# Antibody Fv design against a Brachyspira DUF4406 protein

The target is a DUF4406 domain-containing protein from Brachyspira.

Target sequence: MEKIKIYLSGAITGRENYEQEFYEARDKVADFMKSRNIDCEVIVPCDYDYLNKTGIWEEYLKNDIKLLLDSDCLIDIENESYESKGAMLEKRICLSLGIPKYASIKYNM

Starting Fv, with heavy (HC) and light (LC) chains each numbered sequentially: VH: EVQLVESGPSLVKPSQTLSLTCSVTGDSITYGRWNWIRKFPGNKLEFMGYIRYGDRTEYKPSLKSRISITRDTSKNQYFLQLNSVTAEDTATYYCARARRVDDGGSWAYDYWGQGTSVTVSS VL: DIQMTQTTSSLSASLGDGITISCRASQDIYKLLNWYQQKPDGTVKLLIYYADKLHSGVPSRFSGSGSGTDYSLTISNLEQEDIATYFCQQVYDWDGTFGGGTKLEIK

This is the structural model for those sequences.
């Protein structure tokens, strides 16, 4: 209820270690928020793949958008996400809806 | 280089539990999907299940009542247990790494073990 | 379950020839299809993913095509090392069913 929901956005296509990149980013975000005494829930899209009935890109995208819309902000993990259609669409949704978005946590959190 | 090696008994009696180990080198099993696949006589391949981050598992529905996949990340090994086996479980068993290859749900088995032959017989 | 059919169970060809192996799905799988090679010694390798994308390290004489329910693996300039059984796999459903395999022999 009072937890801040943070959606993680990043590239998957062509990245062998994308899952590691997402979960390491989650841990850094969680550590940063804990150091600020902010209670948070970090939404990693990989955790929700089981909700998709098929492998069709549009179904994955629709469910990811639902997760984003239920979140308070987006953090881009900056794993070359500028080349990802899904990640770029997610940022555009944030811009259009006024959902705050932030850059990589590696250097600036 | 990622390598997967299956080990376990080659002969199991009906009604017993088949237990296999996959030993992985060249990658951490912490991330990714770590699968068991079997090939029956006659070249029929069947996905059985996988384990992933957080010890989460997905099993083929027809096997769900008898299968268990677990892992030990400190040894970089994952395991198959198949209960109440019958002769129909006679197959070559493979471990395999799956990776998601695009932003959708497309995935592929990019590394396979050599396979281990298991016969279920009295 | 989505049924994957490889109607040709075995074929023979000569070195240097081209061959095409077919795979048919019982429904549209939206190009969510992989091809695998299993050598006689039992080793399995990924060749093609997403119907037509070549996996890293796979020779360019291998190619994939298709859409809808009909898919093909083409091997040009056959070499002795291409003796193997070839499997297609749909990945439209999470449980990933396989075709029955096509054994290639070279004379």

All structures and binding effects described here are predicted by computation, and none has been measured at the bench.

## HC Gly105Pro

HC Gly105, in CDR-H3, makes a backbone-to-backbone hydrogen bond with target Gly55. With proline there, the design badly underperforms the starting Fv in silico and has no reliable docked position. Proline restricts the backbone and lacks an amide hydrogen, which the loop may not accommodate in this sequence context. The starting Fv remains the incumbent.

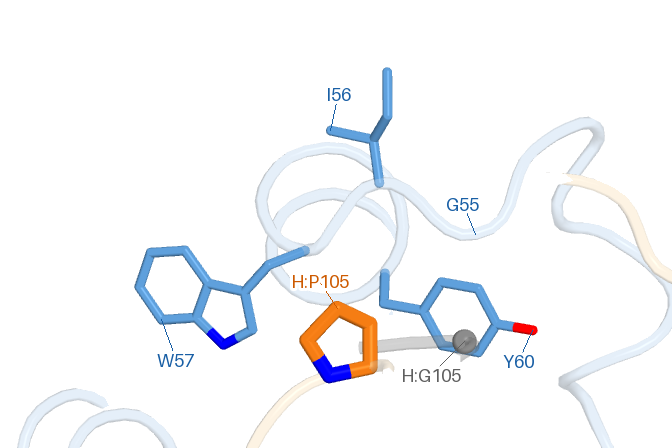
HC Gly105Pro overlaid on the earlier pose near target Gly55, Ile56, Trp57 and Tyr60, with the old residue gray, the new one orange and the target blue. The close-ups each come from a single predicted structure, whose polar contacts are dashed; some don't hold up in repeat predictions, and the text doesn't count them.

## HC Ala98Gly/Val101Leu/Ser106Pro

In CDR-H3, HC Ala98 has no steady target contact, Val101 grazes target Thr13 and Gly14, and Ser106 brushes target Gly55. The design is expected to be a weaker binder and is dropped. Its placement is uncertain. With so little direct contact at stake, an altered loop shape is a plausible cause, though no single change can be blamed.

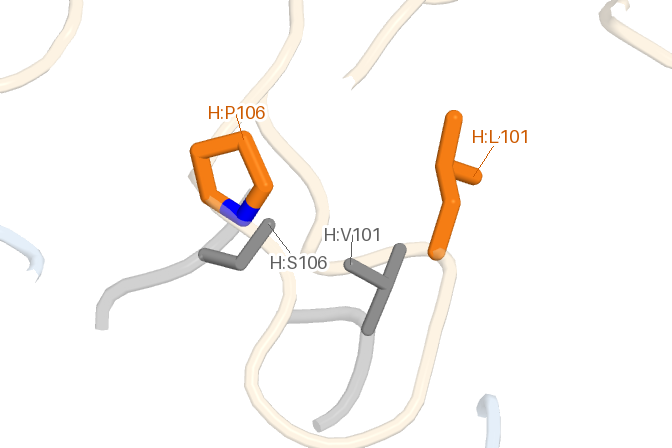
HC Val101Leu/Ser106Pro, with no target residue near enough to draw.

## HC Arg100His

HC Arg100 reaches from CDR-H3 to lie against target Ile12, Tyr18 and Tyr60 and form a salt bridge with Asp49. Histidine underperforms by a wide margin in silico, so arginine stays. No convincing complex emerges, probably because the shorter, mostly neutral histidine supplies neither the reach nor the charge.

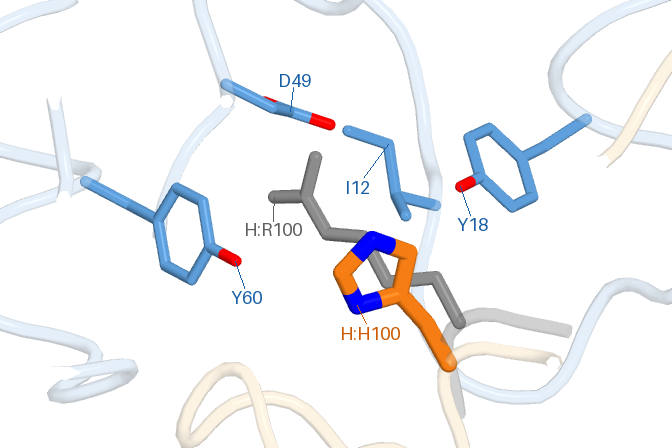
HC Arg100His with target Ile12, Tyr18, Asp49 and Tyr60.

## HC Arg100Trp

Tryptophan now replaces the same arginine, with its nonpolar contacts and its bridge to target Asp49. This design is expected to be a much weaker binder than the incumbent and is discarded. Again the docking is unresolved. Aromatic neighbors evidently do not guarantee room for another ring, and both results suggest a preference for a long, flexible, positive side chain.

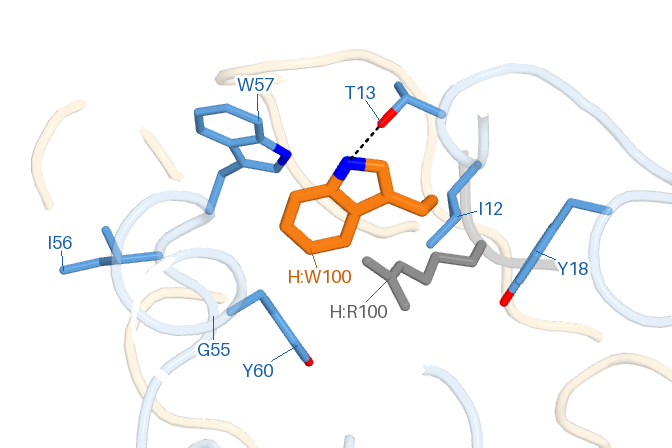
HC Arg100Trp among target Ile12, Tyr18, Trp57 and Tyr60.

## HC Asp102Asn

HC Asp102, also in CDR-H3, only skims target Ile12 and Thr13. The asparagine design outperforms the starting Fv in silico and becomes the incumbent.

Asn102 still makes only light contact, now with target Thr13 and Gly55. HC Asp103 gains packing on target Trp57 but loses hydrogen bonds to Ser84 and the Thr13 backbone, while HC Arg52 gains one to the target Cys46 backbone. An unfavorable approach to target Glu16 passes from HC Asp110 to HC Asp27. Shedding a negative charge may help against this acidic surface, or the loop may simply settle better.

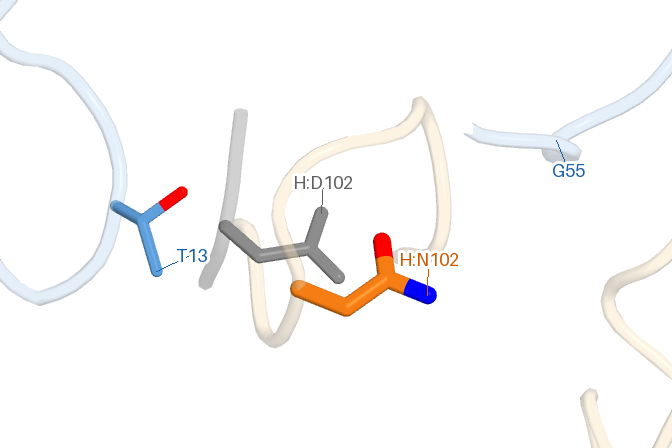
HC Asp102Asn beside target Thr13 and Gly55.

## HC Gly105Pro with LC Val91Ser/Asp93Leu

HC Gly105 holds its backbone hydrogen bond to target Gly55. In CDR-L3, LC Val91 grazes that same glycine and LC Asp93 brushes target Lys53. Together the changes are expected to make a stronger binder, and all three enter the incumbent.

HC Pro105 now nestles against target Asn52, Gly55 and Tyr60. LC Ser91 remains marginal at target Gly55, as does LC Leu93 at Lys53 and Thr54. HC Arg52 loses its salt bridge to target Asp47, and the repulsion near Glu16 returns from HC Asp27 to Asp110. Since proline did so poorly in the starting Fv, HC Asn102, the LC changes or both probably help it fit. This design alone cannot apportion the credit.

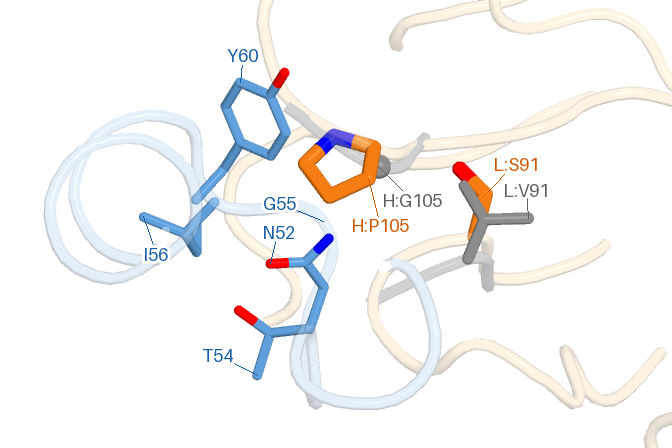
HC Gly105Pro and LC Val91Ser near target Asn52, Thr54, Gly55, Ile56 and Tyr60.

## HC Ser106Trp

HC Ser106 sits beside the new proline, just within reach of target Gly55. In silico, tryptophan heavily underperforms the incumbent and is not kept.

The indole finds no lasting target contact. HC Pro105 trades target Asn52 for Trp57, HC Asp103 loses its packing on Trp57, and HC Trp107 gains a hydrogen bond to target Tyr60. The bulk seems to rearrange CDR-H3 at a cost that even relief of the HC Asp110 repulsion does not repay.

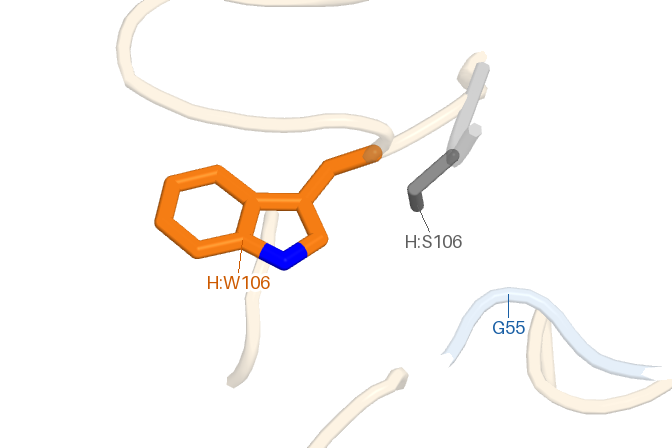
HC Ser106Trp near target Gly55.

## HC Arg52Lys/Tyr53Gly with LC Tyr30Ala

In CDR-H2, HC Arg52 pairs with target Glu19 and hydrogen-bonds to Tyr23 and the Cys46 backbone. HC Tyr53 rests on target Tyr23 and hydrogen-bonds to Arg26, while LC Tyr30 in CDR-L1 covers target Ile56. A much weaker binder is expected, and the incumbent stands.

No dependable pose results. Lysine keeps the charge but lacks arginine's spread of hydrogen-bond donors, and two aromatic rings vanish, so any of these losses could be responsible.

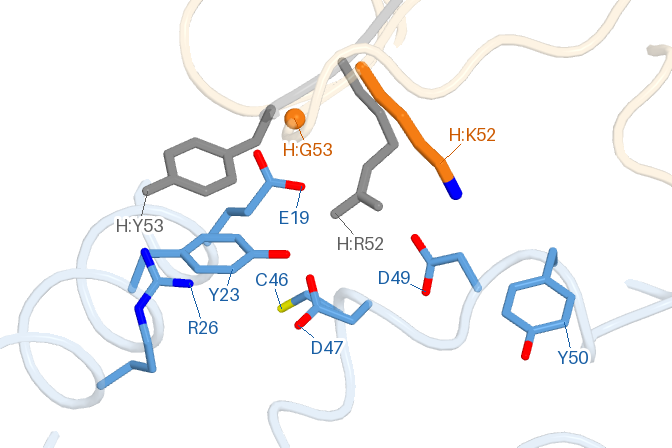
HC Arg52Lys/Tyr53Gly superimposed on the earlier pose, with target Glu19, Tyr23, Arg26, Cys46 and Asp47.

## HC Tyr31Glu

HC Tyr31, in CDR-H1, lies along a target helix at Glu19, Gln20 and Tyr23. The glutamate design falls far short, underperforming in silico, and tyrosine is retained. The Fv has no trustworthy position on the target. The change removes a broad packing surface and likely adds repulsion from target Glu19.

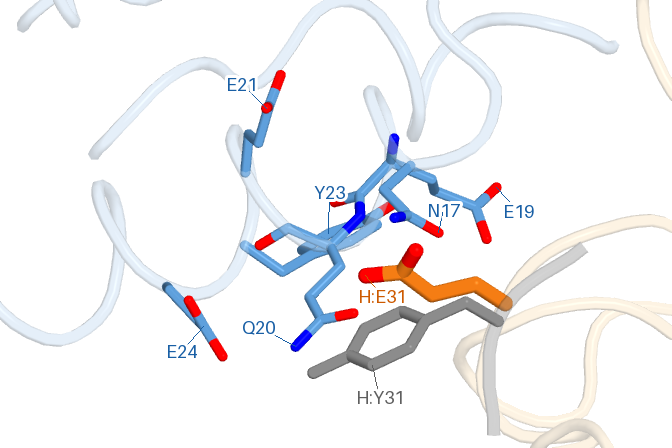
HC Tyr31Glu placed on the earlier pose, facing target Glu19, Gln20, Tyr23 and Glu24.

## HC Gly32Pro/Asp103Phe with LC Leu32Gln

The HC Gly32 backbone hydrogen-bonds to target Glu19. HC Asp103 hydrogen-bonds to target Thr13, packs on Trp57 and bridges to Lys85, and LC Leu32 leans on target Gly55. This combination is expected to be a far weaker binder and is set aside.

The complex cannot be modelled with confidence. Proline cannot donate a backbone hydrogen bond, phenylalanine cannot form a salt bridge, and glutamine makes a nonpolar contact polar. Each could contribute.

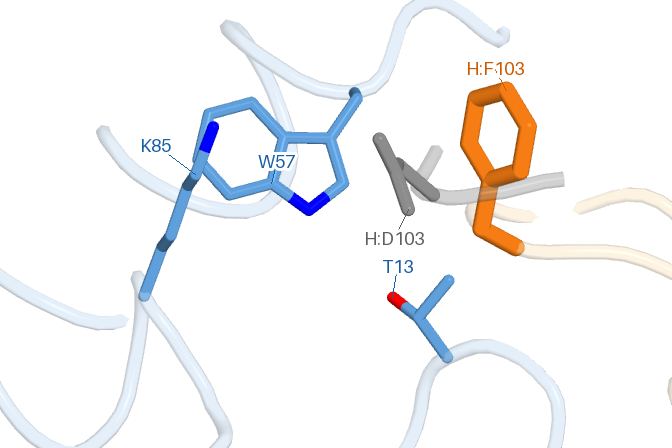
HC Asp103Phe with target Thr13, Trp57 and Lys85.

## HC Pro105Gly

This change restores the original glycine where HC Pro105 packs on target Asn52, Gly55 and Tyr60. The reversion underperforms in silico, so proline stays.

Glycine makes only glancing contact with target Gly55 and Tyr60 and does not recover its old hydrogen bond, although HC Asp103 gains a backbone one to target Thr13. This isolates a benefit of proline in the current background, probably from its ring's packing and rigidity.

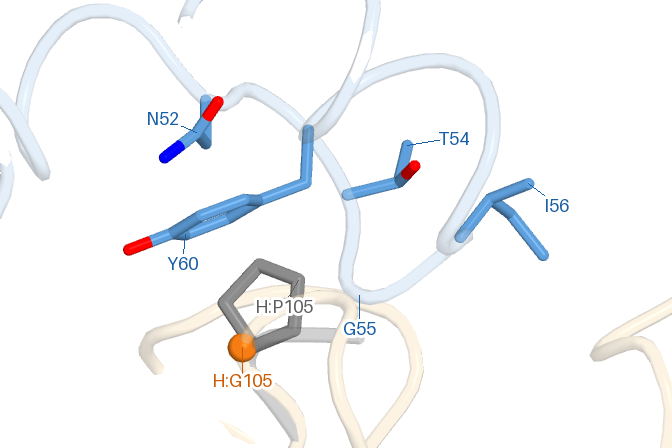
HC Pro105Gly near target Asn52, Gly55 and Tyr60.

## HC Tyr31His/Arg97Tyr/Pro105Arg

HC Tyr31 covers target Glu19, Gln20 and Tyr23, HC Arg97 in CDR-H3 pairs with target Glu16, and HC Pro105 meets target Asn52, Gly55 and Tyr60. The design is expected to be a much weaker binder, leaving the incumbent in place. Its binding mode is undetermined. A smaller ring, a lost charge pair and a long side chain in proline's place are all possible causes.

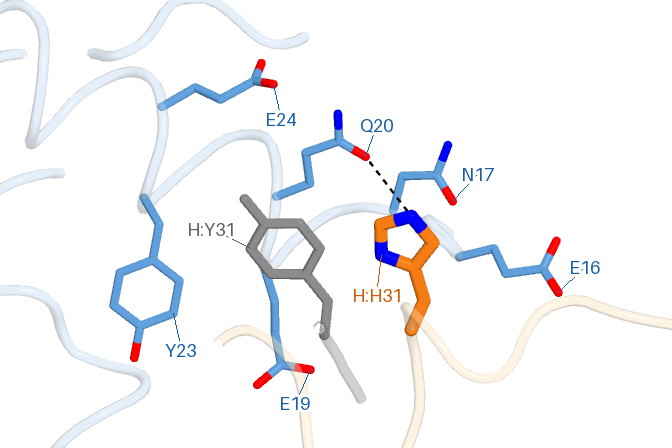
HC Tyr31His near target Glu16, Glu19, Gln20 and Tyr23.

## HC Tyr31Ser

Here a small, neutral side chain replaces the tyrosine lying on target Glu19, Gln20 and Tyr23. Serine underperforms severely in silico and is not adopted.

It merely skims target Glu16, Asn17, Glu19 and Gln20. HC Arg52 and Tyr53 lose their hydrogen bonds to target Tyr23 and Arg26 respectively, and HC Arg100 leaves target Tyr18. Because serine adds no charge, the ring itself appears important, perhaps bracing the neighboring loops against the target.

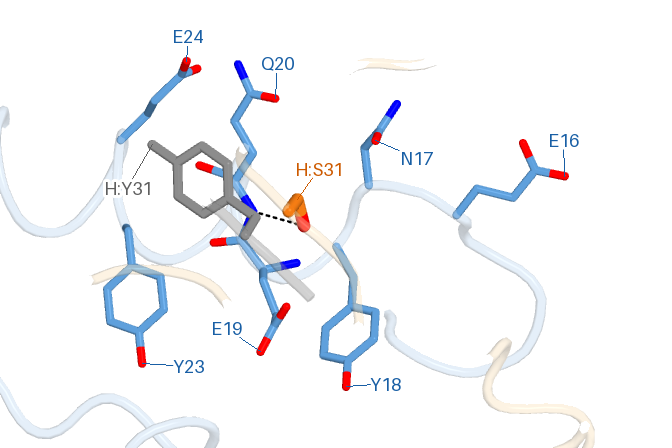
HC Tyr31Ser near target Glu16, Asn17, Glu19, Gln20 and Tyr23.

## HC Arg56Tyr/Asp103Glu with LC Tyr30Thr

HC Arg56 in CDR-H2 packs and pairs with target Asp47, HC Asp103 engages target Thr13, Trp57 and Lys85, and LC Tyr30 rests on target Ile56. The result is expected to be a weaker binder and is not carried forward.

HC Tyr56 only brushes target Tyr50, and LC Thr30 scarcely reaches target Ile56. HC Glu103 keeps the target Lys85 bridge and Trp57 contact but packs on Thr13 instead of hydrogen-bonding to it. The lost Asp47 pairing and thinner packing may explain the decline, though the changes are not separated.

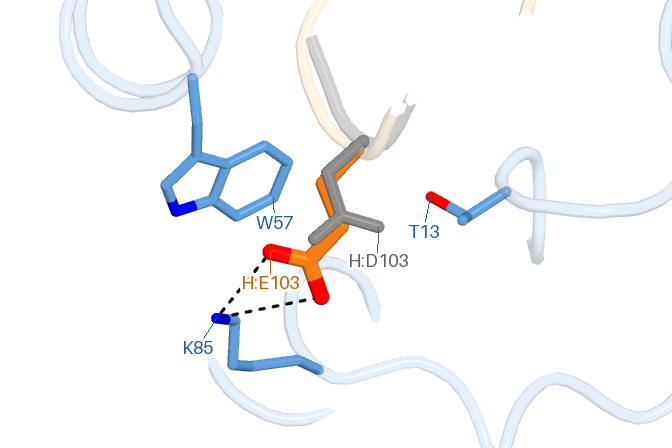
HC Asp103Glu with target Thr13, Trp57 and Lys85.

## HC Gly32Ala/Arg33Leu/Tyr53His

HC Gly32 hydrogen-bonds through its backbone to target Glu19, HC Arg33 bridges to target Asp49, and HC Tyr53 contacts target Tyr23 and Arg26. In silico the design greatly underperforms, and the incumbent is unchanged. It yields no credible pose. Leucine cannot replace the charge pair, histidine has less reach than tyrosine, and alanine may crowd the glycine site, but their shares are unknown.

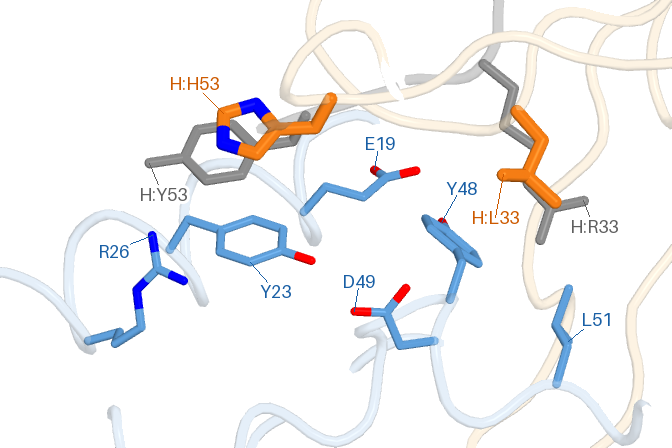
HC Arg33Leu/Tyr53His near target Glu19, Tyr23, Arg26 and Asp49.

## The final design and what the predictions favor

The best design carries HC Asp102Asn/Gly105Pro and LC Val91Ser/Asp93Leu. It has a confidently modelled interface and is expected to be a much stronger binder than the starting Fv.

Final sequence: VH: EVQLVESGPSLVKPSQTLSLTCSVTGDSITYGRWNWIRKFPGNKLEFMGYIRYGDRTEYKPSLKSRISITRDTSKNQYFLQLNSVTAEDTATYYCARARRVNDGPSWAYDYWGQGTSVTVSS VL: DIQMTQTTSSLSASLGDGITISCRASQDIYKLLNWYQQKPDGTVKLLIYYADKLHSGVPSRFSGSGSGTDYSLTISNLEQEDIATYFCQQSYLWDGTFGGGTKLEIK

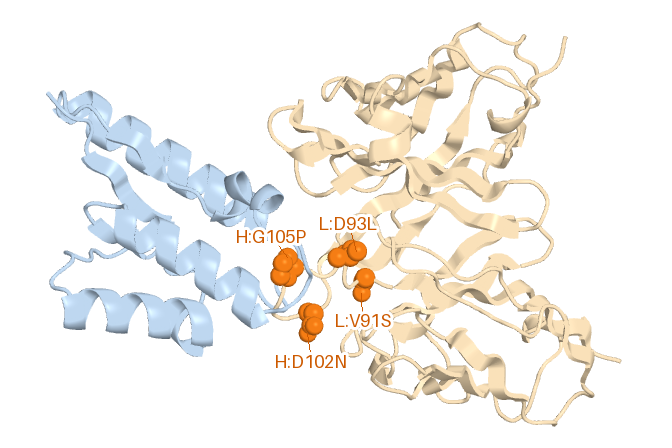
The final complex, with the target pale blue, the Fv pale orange and the side chains that differ from the start as orange spheres.

The predictions favor positive side chains facing the target's acids: HC Arg97 at Glu16, Arg52 at Glu19, Arg56 at Asp47 and Arg33 at Asp49. They also favor tyrosines at HC 31 and 53 against the target helix bearing Tyr23, and HC Arg100 against target Ile12, Tyr18 and Tyr60. Single changes directly support Tyr31 and Arg100, while the case for the others rests on contacts and combined changes.

The target's Asn52 to Ile56 loop suits close packing from HC Pro105 and LC Tyr30, Leu32 and Tyr92, the last also bonding backbone to backbone with target Gly55. Proline's benefit depends on the accompanying changes. Neutral asparagine is preferred to aspartate at HC 102, whereas an acid at HC 103 has a partner in target Lys85. The predictions argue against rings at HC 100, bulk at HC 106, and a small or acidic residue at HC 31.